Client: The target is a DUF7868 domain-containing protein from Acinetobacter, possibly just one domain of it: MIEKISETDKSIVLCDKISLSLIFNDMSGLTKYGSDKQRFWLKFYSIEASEEGIVLDVFLSLDDCVKQDFMVEDYVDSIALFGVKKIVKEHGVGIDHSIDVSKFIYNKINLKNIKNLNNFFFNISISNREILNTNNKITIEKISILKEIII

The starting design is a 93-residue minibinder: MYDRLFQGRPIIAVAVKENEIGFYVITSKSIKEVYVESDENLLELSEEELMKIVEEGLKETVKEYKLNPEKVKAQVNVPGKDSFNVKKPVKKQ

How does it sit on the target?

Consultant: The predictions give it no reliable placement. Every structure and every verdict on binding here comes from computation rather than experiment.

Client: With that as the baseline, what about swapping binder tyrosine 24 to phenylalanine and aspartate 82 to serine?

Consultant: Tyr24 is in the second strand and Asp82 in a loop, neither with assignable contacts. The prediction is essentially unchanged. This candidate also lacks a settled position, so the baseline stays.

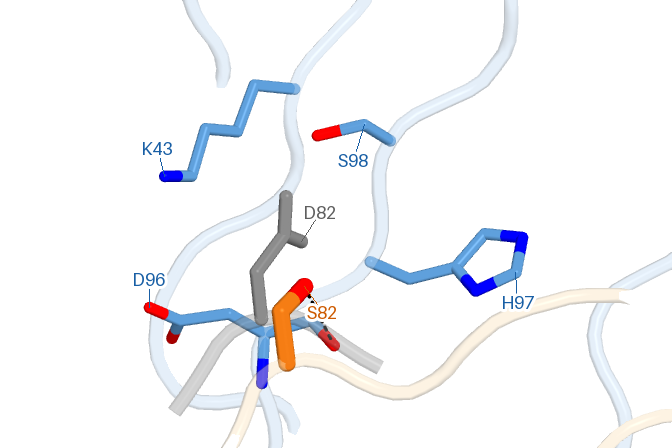
Binder aspartate 82 to serine, with the old side chain gray, the new one orange, and target Lys43, Asp96, His97 and Ser98 blue. The close-ups each come from a single predicted structure, whose polar contacts are dashed; the discussion ignores those that don't recur across predictions.

Client: And tyrosine 24 to histidine?

Consultant: Starting from the same unplaced tyrosine, the candidate comes out about level and is not kept. Histidine, another aromatic ring, leaves the placement uncertain too.

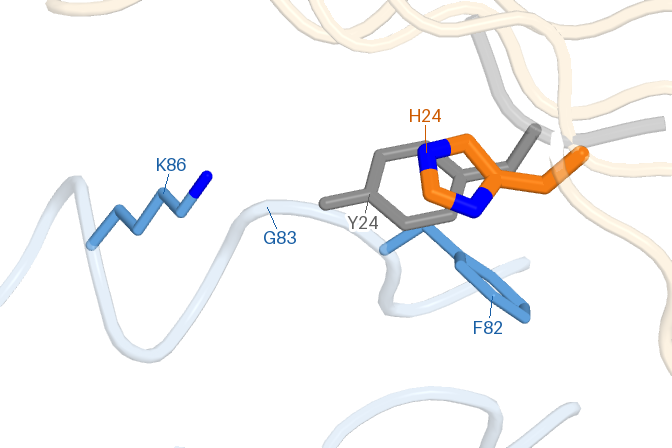
Binder tyrosine 24 to histidine, with target Phe82, Gly83 and Lys86.

Client: What about tyrosine 24 to glutamine?

Consultant: Again Tyr24 has no defined partner. This is a predicted gain and becomes the baseline. The binder now has a credible position, with Gln24 against target Phe82. Since tyrosine, phenylalanine and histidine all leave it unsettled, a slimmer, flexible polar side chain may fit here better than a ring.

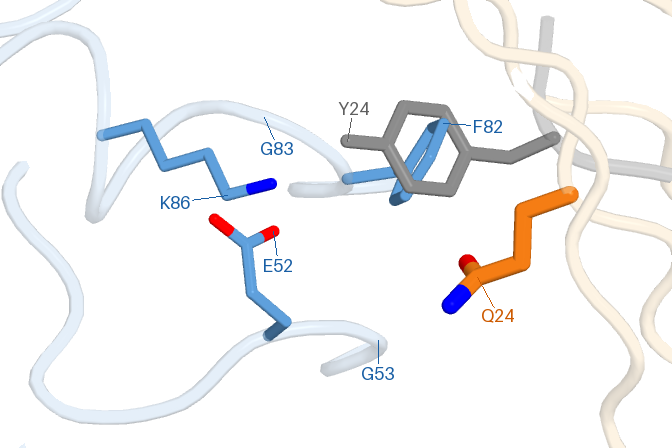
Binder tyrosine 24 to glutamine, with target Glu52, Gly53 and Phe82.

Client: How does aspartate 3 to tryptophan fare?

Consultant: Asp3, in the binder's N-terminal loop, grazes target Ser127 and Asn128. The prediction hardly moves, so aspartate stays. Trp3 only brushes target Asp57 and Ser127, apparently finding nowhere to bury its ring.

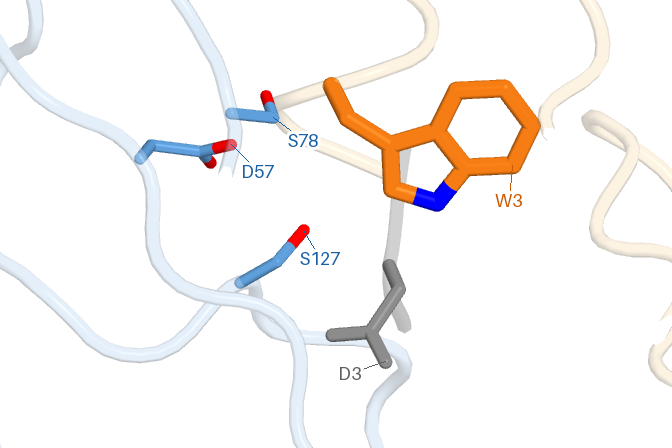
Binder aspartate 3 to tryptophan near target Asp57, Ser78 and Ser127, with the old binder laid onto the new pose.

Client: And lysine 17 to phenylalanine?

Consultant: The binder's Lys17 is a loop residue forming a salt bridge with target Glu90. The swap brings a large predicted gain and is carried forward. Phe17 rests against target Gly83, Lys86 and Ile87. Glycine leaves backbone exposed, while isoleucine and the stem of lysine offer hydrocarbon, so covering that patch probably repays more than the salt bridge does.

Elsewhere, binder Glu20 pairs with target Lys86, and binder Glu18 is relieved of the like charge of target Glu90. Binder Asp82 gains a salt bridge to target Lys43, though its packing on target Asp96 gives way to possible repulsion. Binder Gln7 leaves target Tyr75.

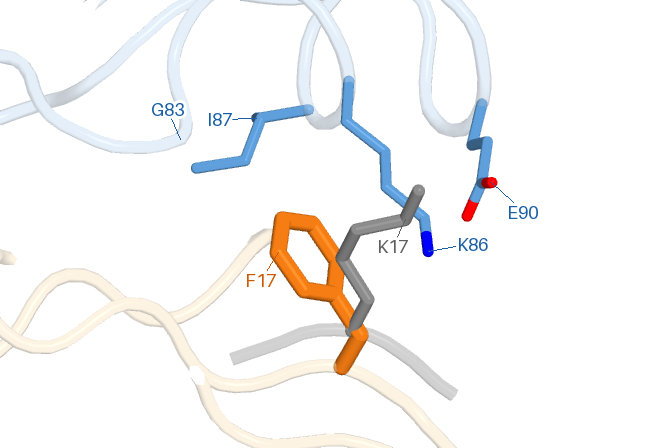
Binder lysine 17 to phenylalanine, with target Gly83, Lys86, Ile87 and Glu90.

Client: What does aspartate 3 to serine do?

Consultant: In this baseline, Asp3 lies near target Glu130, another negative charge. There is no clear predicted change, and the swap is dropped. Ser3 just skims target Ser127, and the repulsion it removes may be minor.

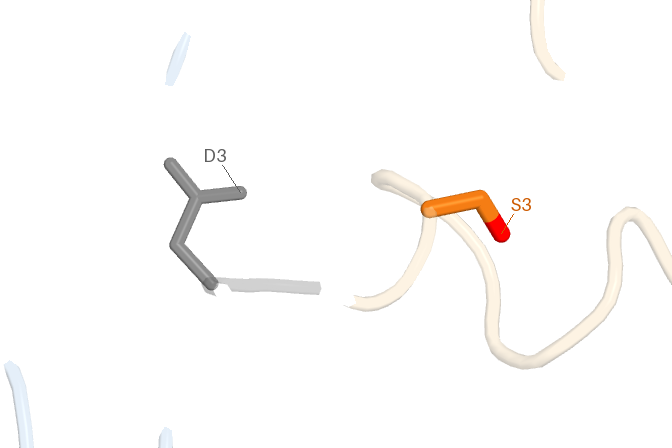
Binder aspartate 3 to serine, with the old binder laid onto the new pose and no target residue near enough to draw.

Client: How about isoleucine 11 to leucine with phenylalanine 17 to valine?

Consultant: Ile11, in the first strand, contacts target Val55, while Phe17 covers target Gly83, Lys86 and Ile87. Together they give a predicted loss, so the baseline holds. Leu11 still meets Val55, but Val17 touches target Lys86 and Glu90, leaving Gly83 and Ile87. Among other shifts, binder Glu18 gains a backbone hydrogen bond to Glu90 while approaching its like charge, and binder Asn85 loses its hydrogen bond to target Asp77. Removing the ring is a plausible cause, though neither swap is tested alone.

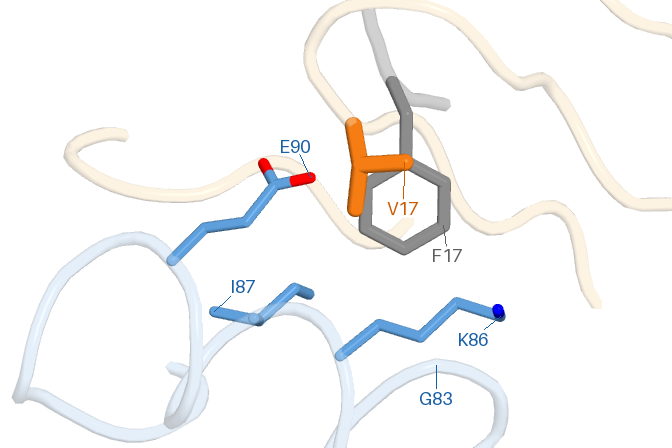
Binder phenylalanine 17 to valine, with target Gly83, Lys86, Ile87 and Glu90.

Client: And isoleucine 31 to alanine?

Consultant: Ile31, in the third strand, leans on target Gly53. The predicted result is a tie, and isoleucine remains. Ala31 makes only glancing contact with target Ile131, suggesting that bulk here contributes little.

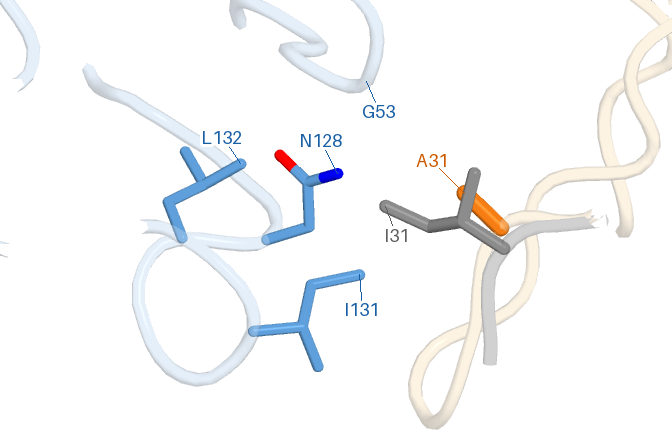
Binder isoleucine 31 to alanine, with target Gly53, Asn128, Ile131 and Leu132.

Client: What about glutamine 75 to asparagine?

Consultant: From the binder's fourth strand, Gln75 hydrogen-bonds to the backbone of target Ala80 and lies against both Ala80 and target His97. A predicted loss follows, so glutamine stays. Asn75 keeps the Ala80 contacts but no longer reaches His97, and binder Ser83 trades its hydrogen bond to that histidine for simple packing. Glutamine's extra methylene seems to provide useful reach.

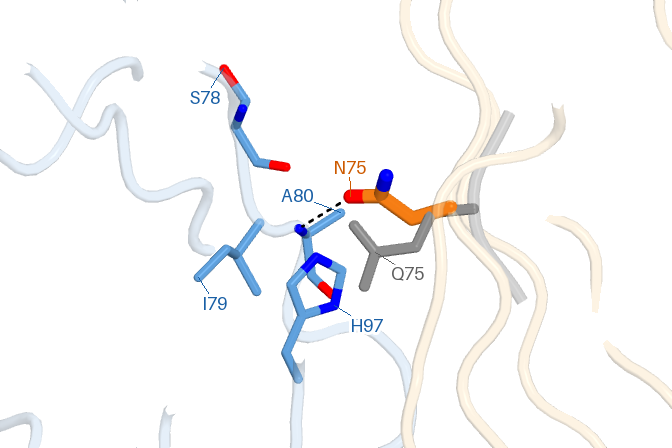
Binder glutamine 75 to asparagine, with target Ser78, Ile79, Ala80 and His97.

Client: And isoleucine 31 to leucine?

Consultant: Ile31 again starts against target Gly53. The candidate is predicted to be on a par with the baseline, which stands. Leu31 contacts target Gly53 and Ile131, and binder Phe6 meets target Val55. With alanine also neutral, this position looks tolerant.

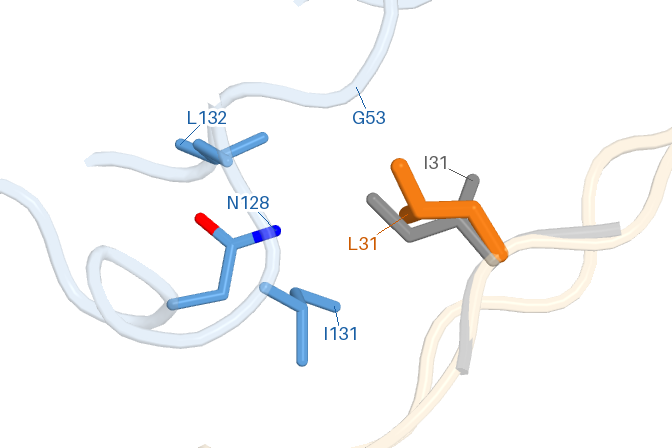
Binder isoleucine 31 to leucine, with target Gly53, Asn128, Ile131 and Leu132.

Client: What happens with lysine 29 to isoleucine?

Consultant: Lys29 sits in a loop without a lasting target partner. The prediction stays flat, and lysine is retained. Ile29 scarcely reaches target Ile131, probably burying too little surface to matter.

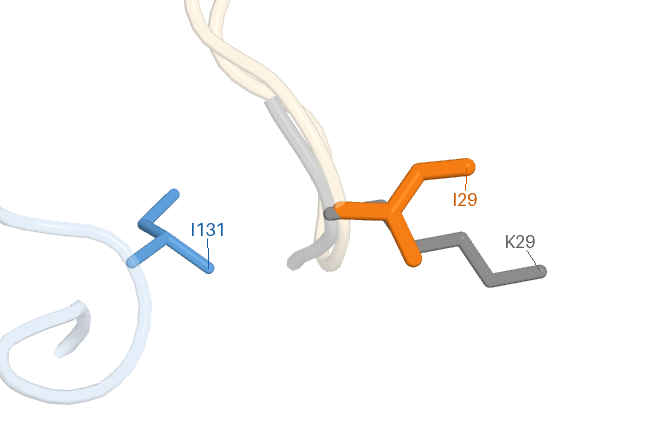
Binder lysine 29 to isoleucine, with target Ile131.

Client: And glutamate 20 to glycine?

Consultant: Glu20, in the second strand, makes the salt bridge to target Lys86. Neither a gain nor a loss is predicted, so the baseline is unchanged. Gly20 has no persistent contact, and binder Tyr35 comes away from target Phe82. Both interactions appear dispensable, the salt bridge perhaps because water competes for the charges.

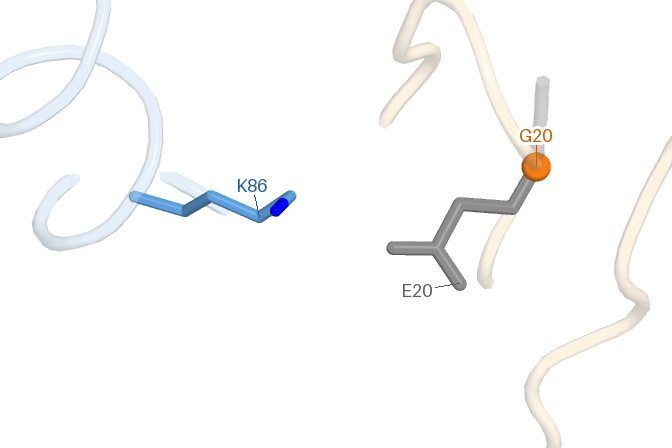
Binder glutamate 20 to glycine, with target Lys86.

Client: How about glycine 22 to threonine?

Consultant: Gly22, on the same strand, lightly touches target Phe82. The predicted loss is large, and glycine stays. Thr22 presses against that ring, binder Tyr35 leaves it, and binder Asp82 loses its salt bridge to target Lys43. Binder Glu18 also nears the like charge of target Glu90. Losing the Tyr35 contact is tolerated in the previous candidate, so more likely the branched side chain takes up room that Phe82 needs and shifts the interface.

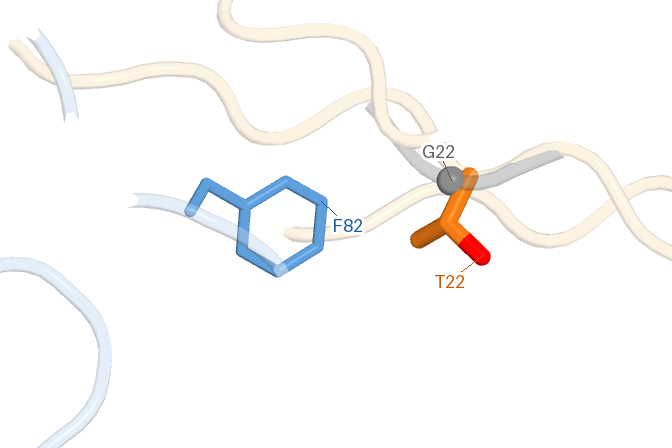
Binder glycine 22 to threonine, with target Phe82.

Client: And phenylalanine 23 to tryptophan?

Consultant: Phe23, next along the strand, has only marginal contact with target Phe82. This candidate shows a large predicted loss and is set aside. It has no dependable placement, so contacts cannot explain the result. The bigger ring might disturb the binder's own core.

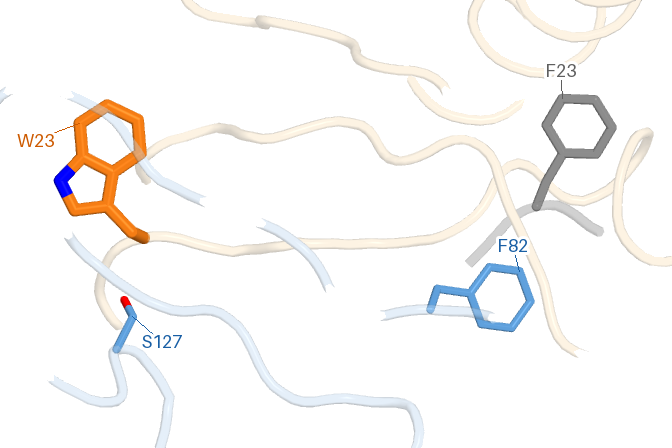
Binder phenylalanine 23 to tryptophan near target Phe82 and Ser127, with the variant laid onto the earlier design's pose.

Client: What about arginine 4 to phenylalanine with phenylalanine 6 to lysine?

Consultant: Both are in the N-terminal loop, where Arg4 grazes target Ser127 and Phe6 rests on target Asp57. The pair yields a predicted gain and becomes the baseline. Phe4 lies against target Tyr75, and its backbone hydrogen-bonds to Asp57 and Ser127. Lys6 contacts target Asn128 and forms a salt bridge with target Glu130. Binder Met1 also settles on target Phe70, while binder Tyr2 meets target Phe59 and bonds to Phe70 backbone to backbone. The loop plausibly benefits from matching ring with ring and positive charge with negative, but the credit cannot be divided between the swaps.

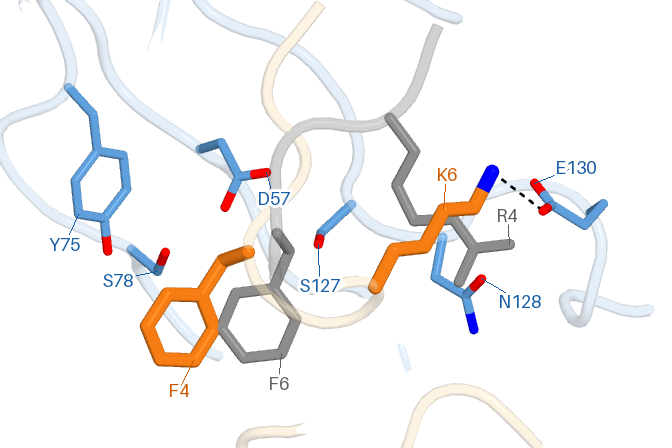
Binder arginine 4 to phenylalanine and phenylalanine 6 to lysine near target Asp57, Tyr75, Ser127, Asn128 and Glu130, with the old binder laid onto the new pose.

Client: And asparagine 68 to aspartate with serine 83 to proline?

Consultant: Both are binder loop residues. Asn68 has no regular target contact, whereas Ser83 hydrogen-bonds to target His97 and, through both backbone and side chain, to the backbone of target Asp96. The outcome is a predicted loss, and neither swap is kept. Asp68 remains unengaged, Pro83 merely rests on His97, and binder Asn85 loses its hydrogen bond to target Asp77. Proline has neither a backbone NH nor a hydroxyl, making it the likelier cause, though the pair leaves that unproven.

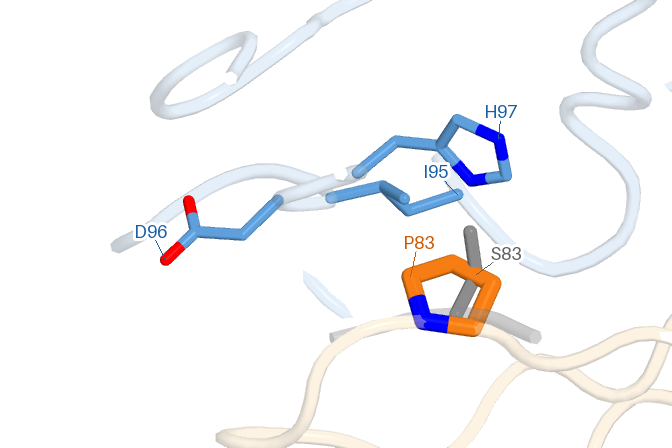
Binder serine 83 to proline, with target Ile95, Asp96 and His97.

Client: Which candidate is best overall?

Consultant: The one combining Gln24, Phe17, Phe4 and Lys6, with a confidently modelled interface and a large predicted gain over the start: MYDFLKQGRPIIAVAVFENEIGFQVITSKSIKEVYVESDENLLELSEEELMKIVEEGLKETVKEYKLNPEKVKAQVNVPGKDSFNVKKPVKKQ

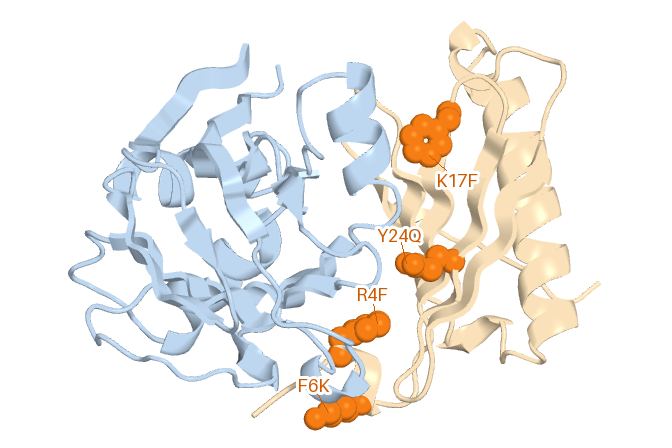
The final complex, with the target pale blue, the binder pale orange and side chains that differ from the start as orange spheres.

Client: So what does this target want from a binder?

Consultant: The predictions favor room around target Phe82, with binder Ala13 and Ala15 against the ring, glycine at 22 and a flexible glutamine at 24. They favor an aromatic ring at binder position 17 to cover target Gly83, Lys86 and Ile87. They also favor binder Phe4 and Lys6 together, facing target Tyr75 and Glu130 respectively. On the polar side, binder Gln75 supplies reach and Ser83 hydrogen bonds around target Ala80, Asp96 and His97.

In the binder, they argue against the rings tried at 24, threonine at 22, tryptophan at 23 and a shorter amide at 75, and less certainly against valine at 17 and proline at 83. The swaps tried at 3, 20, 29 and 31 make little predicted difference.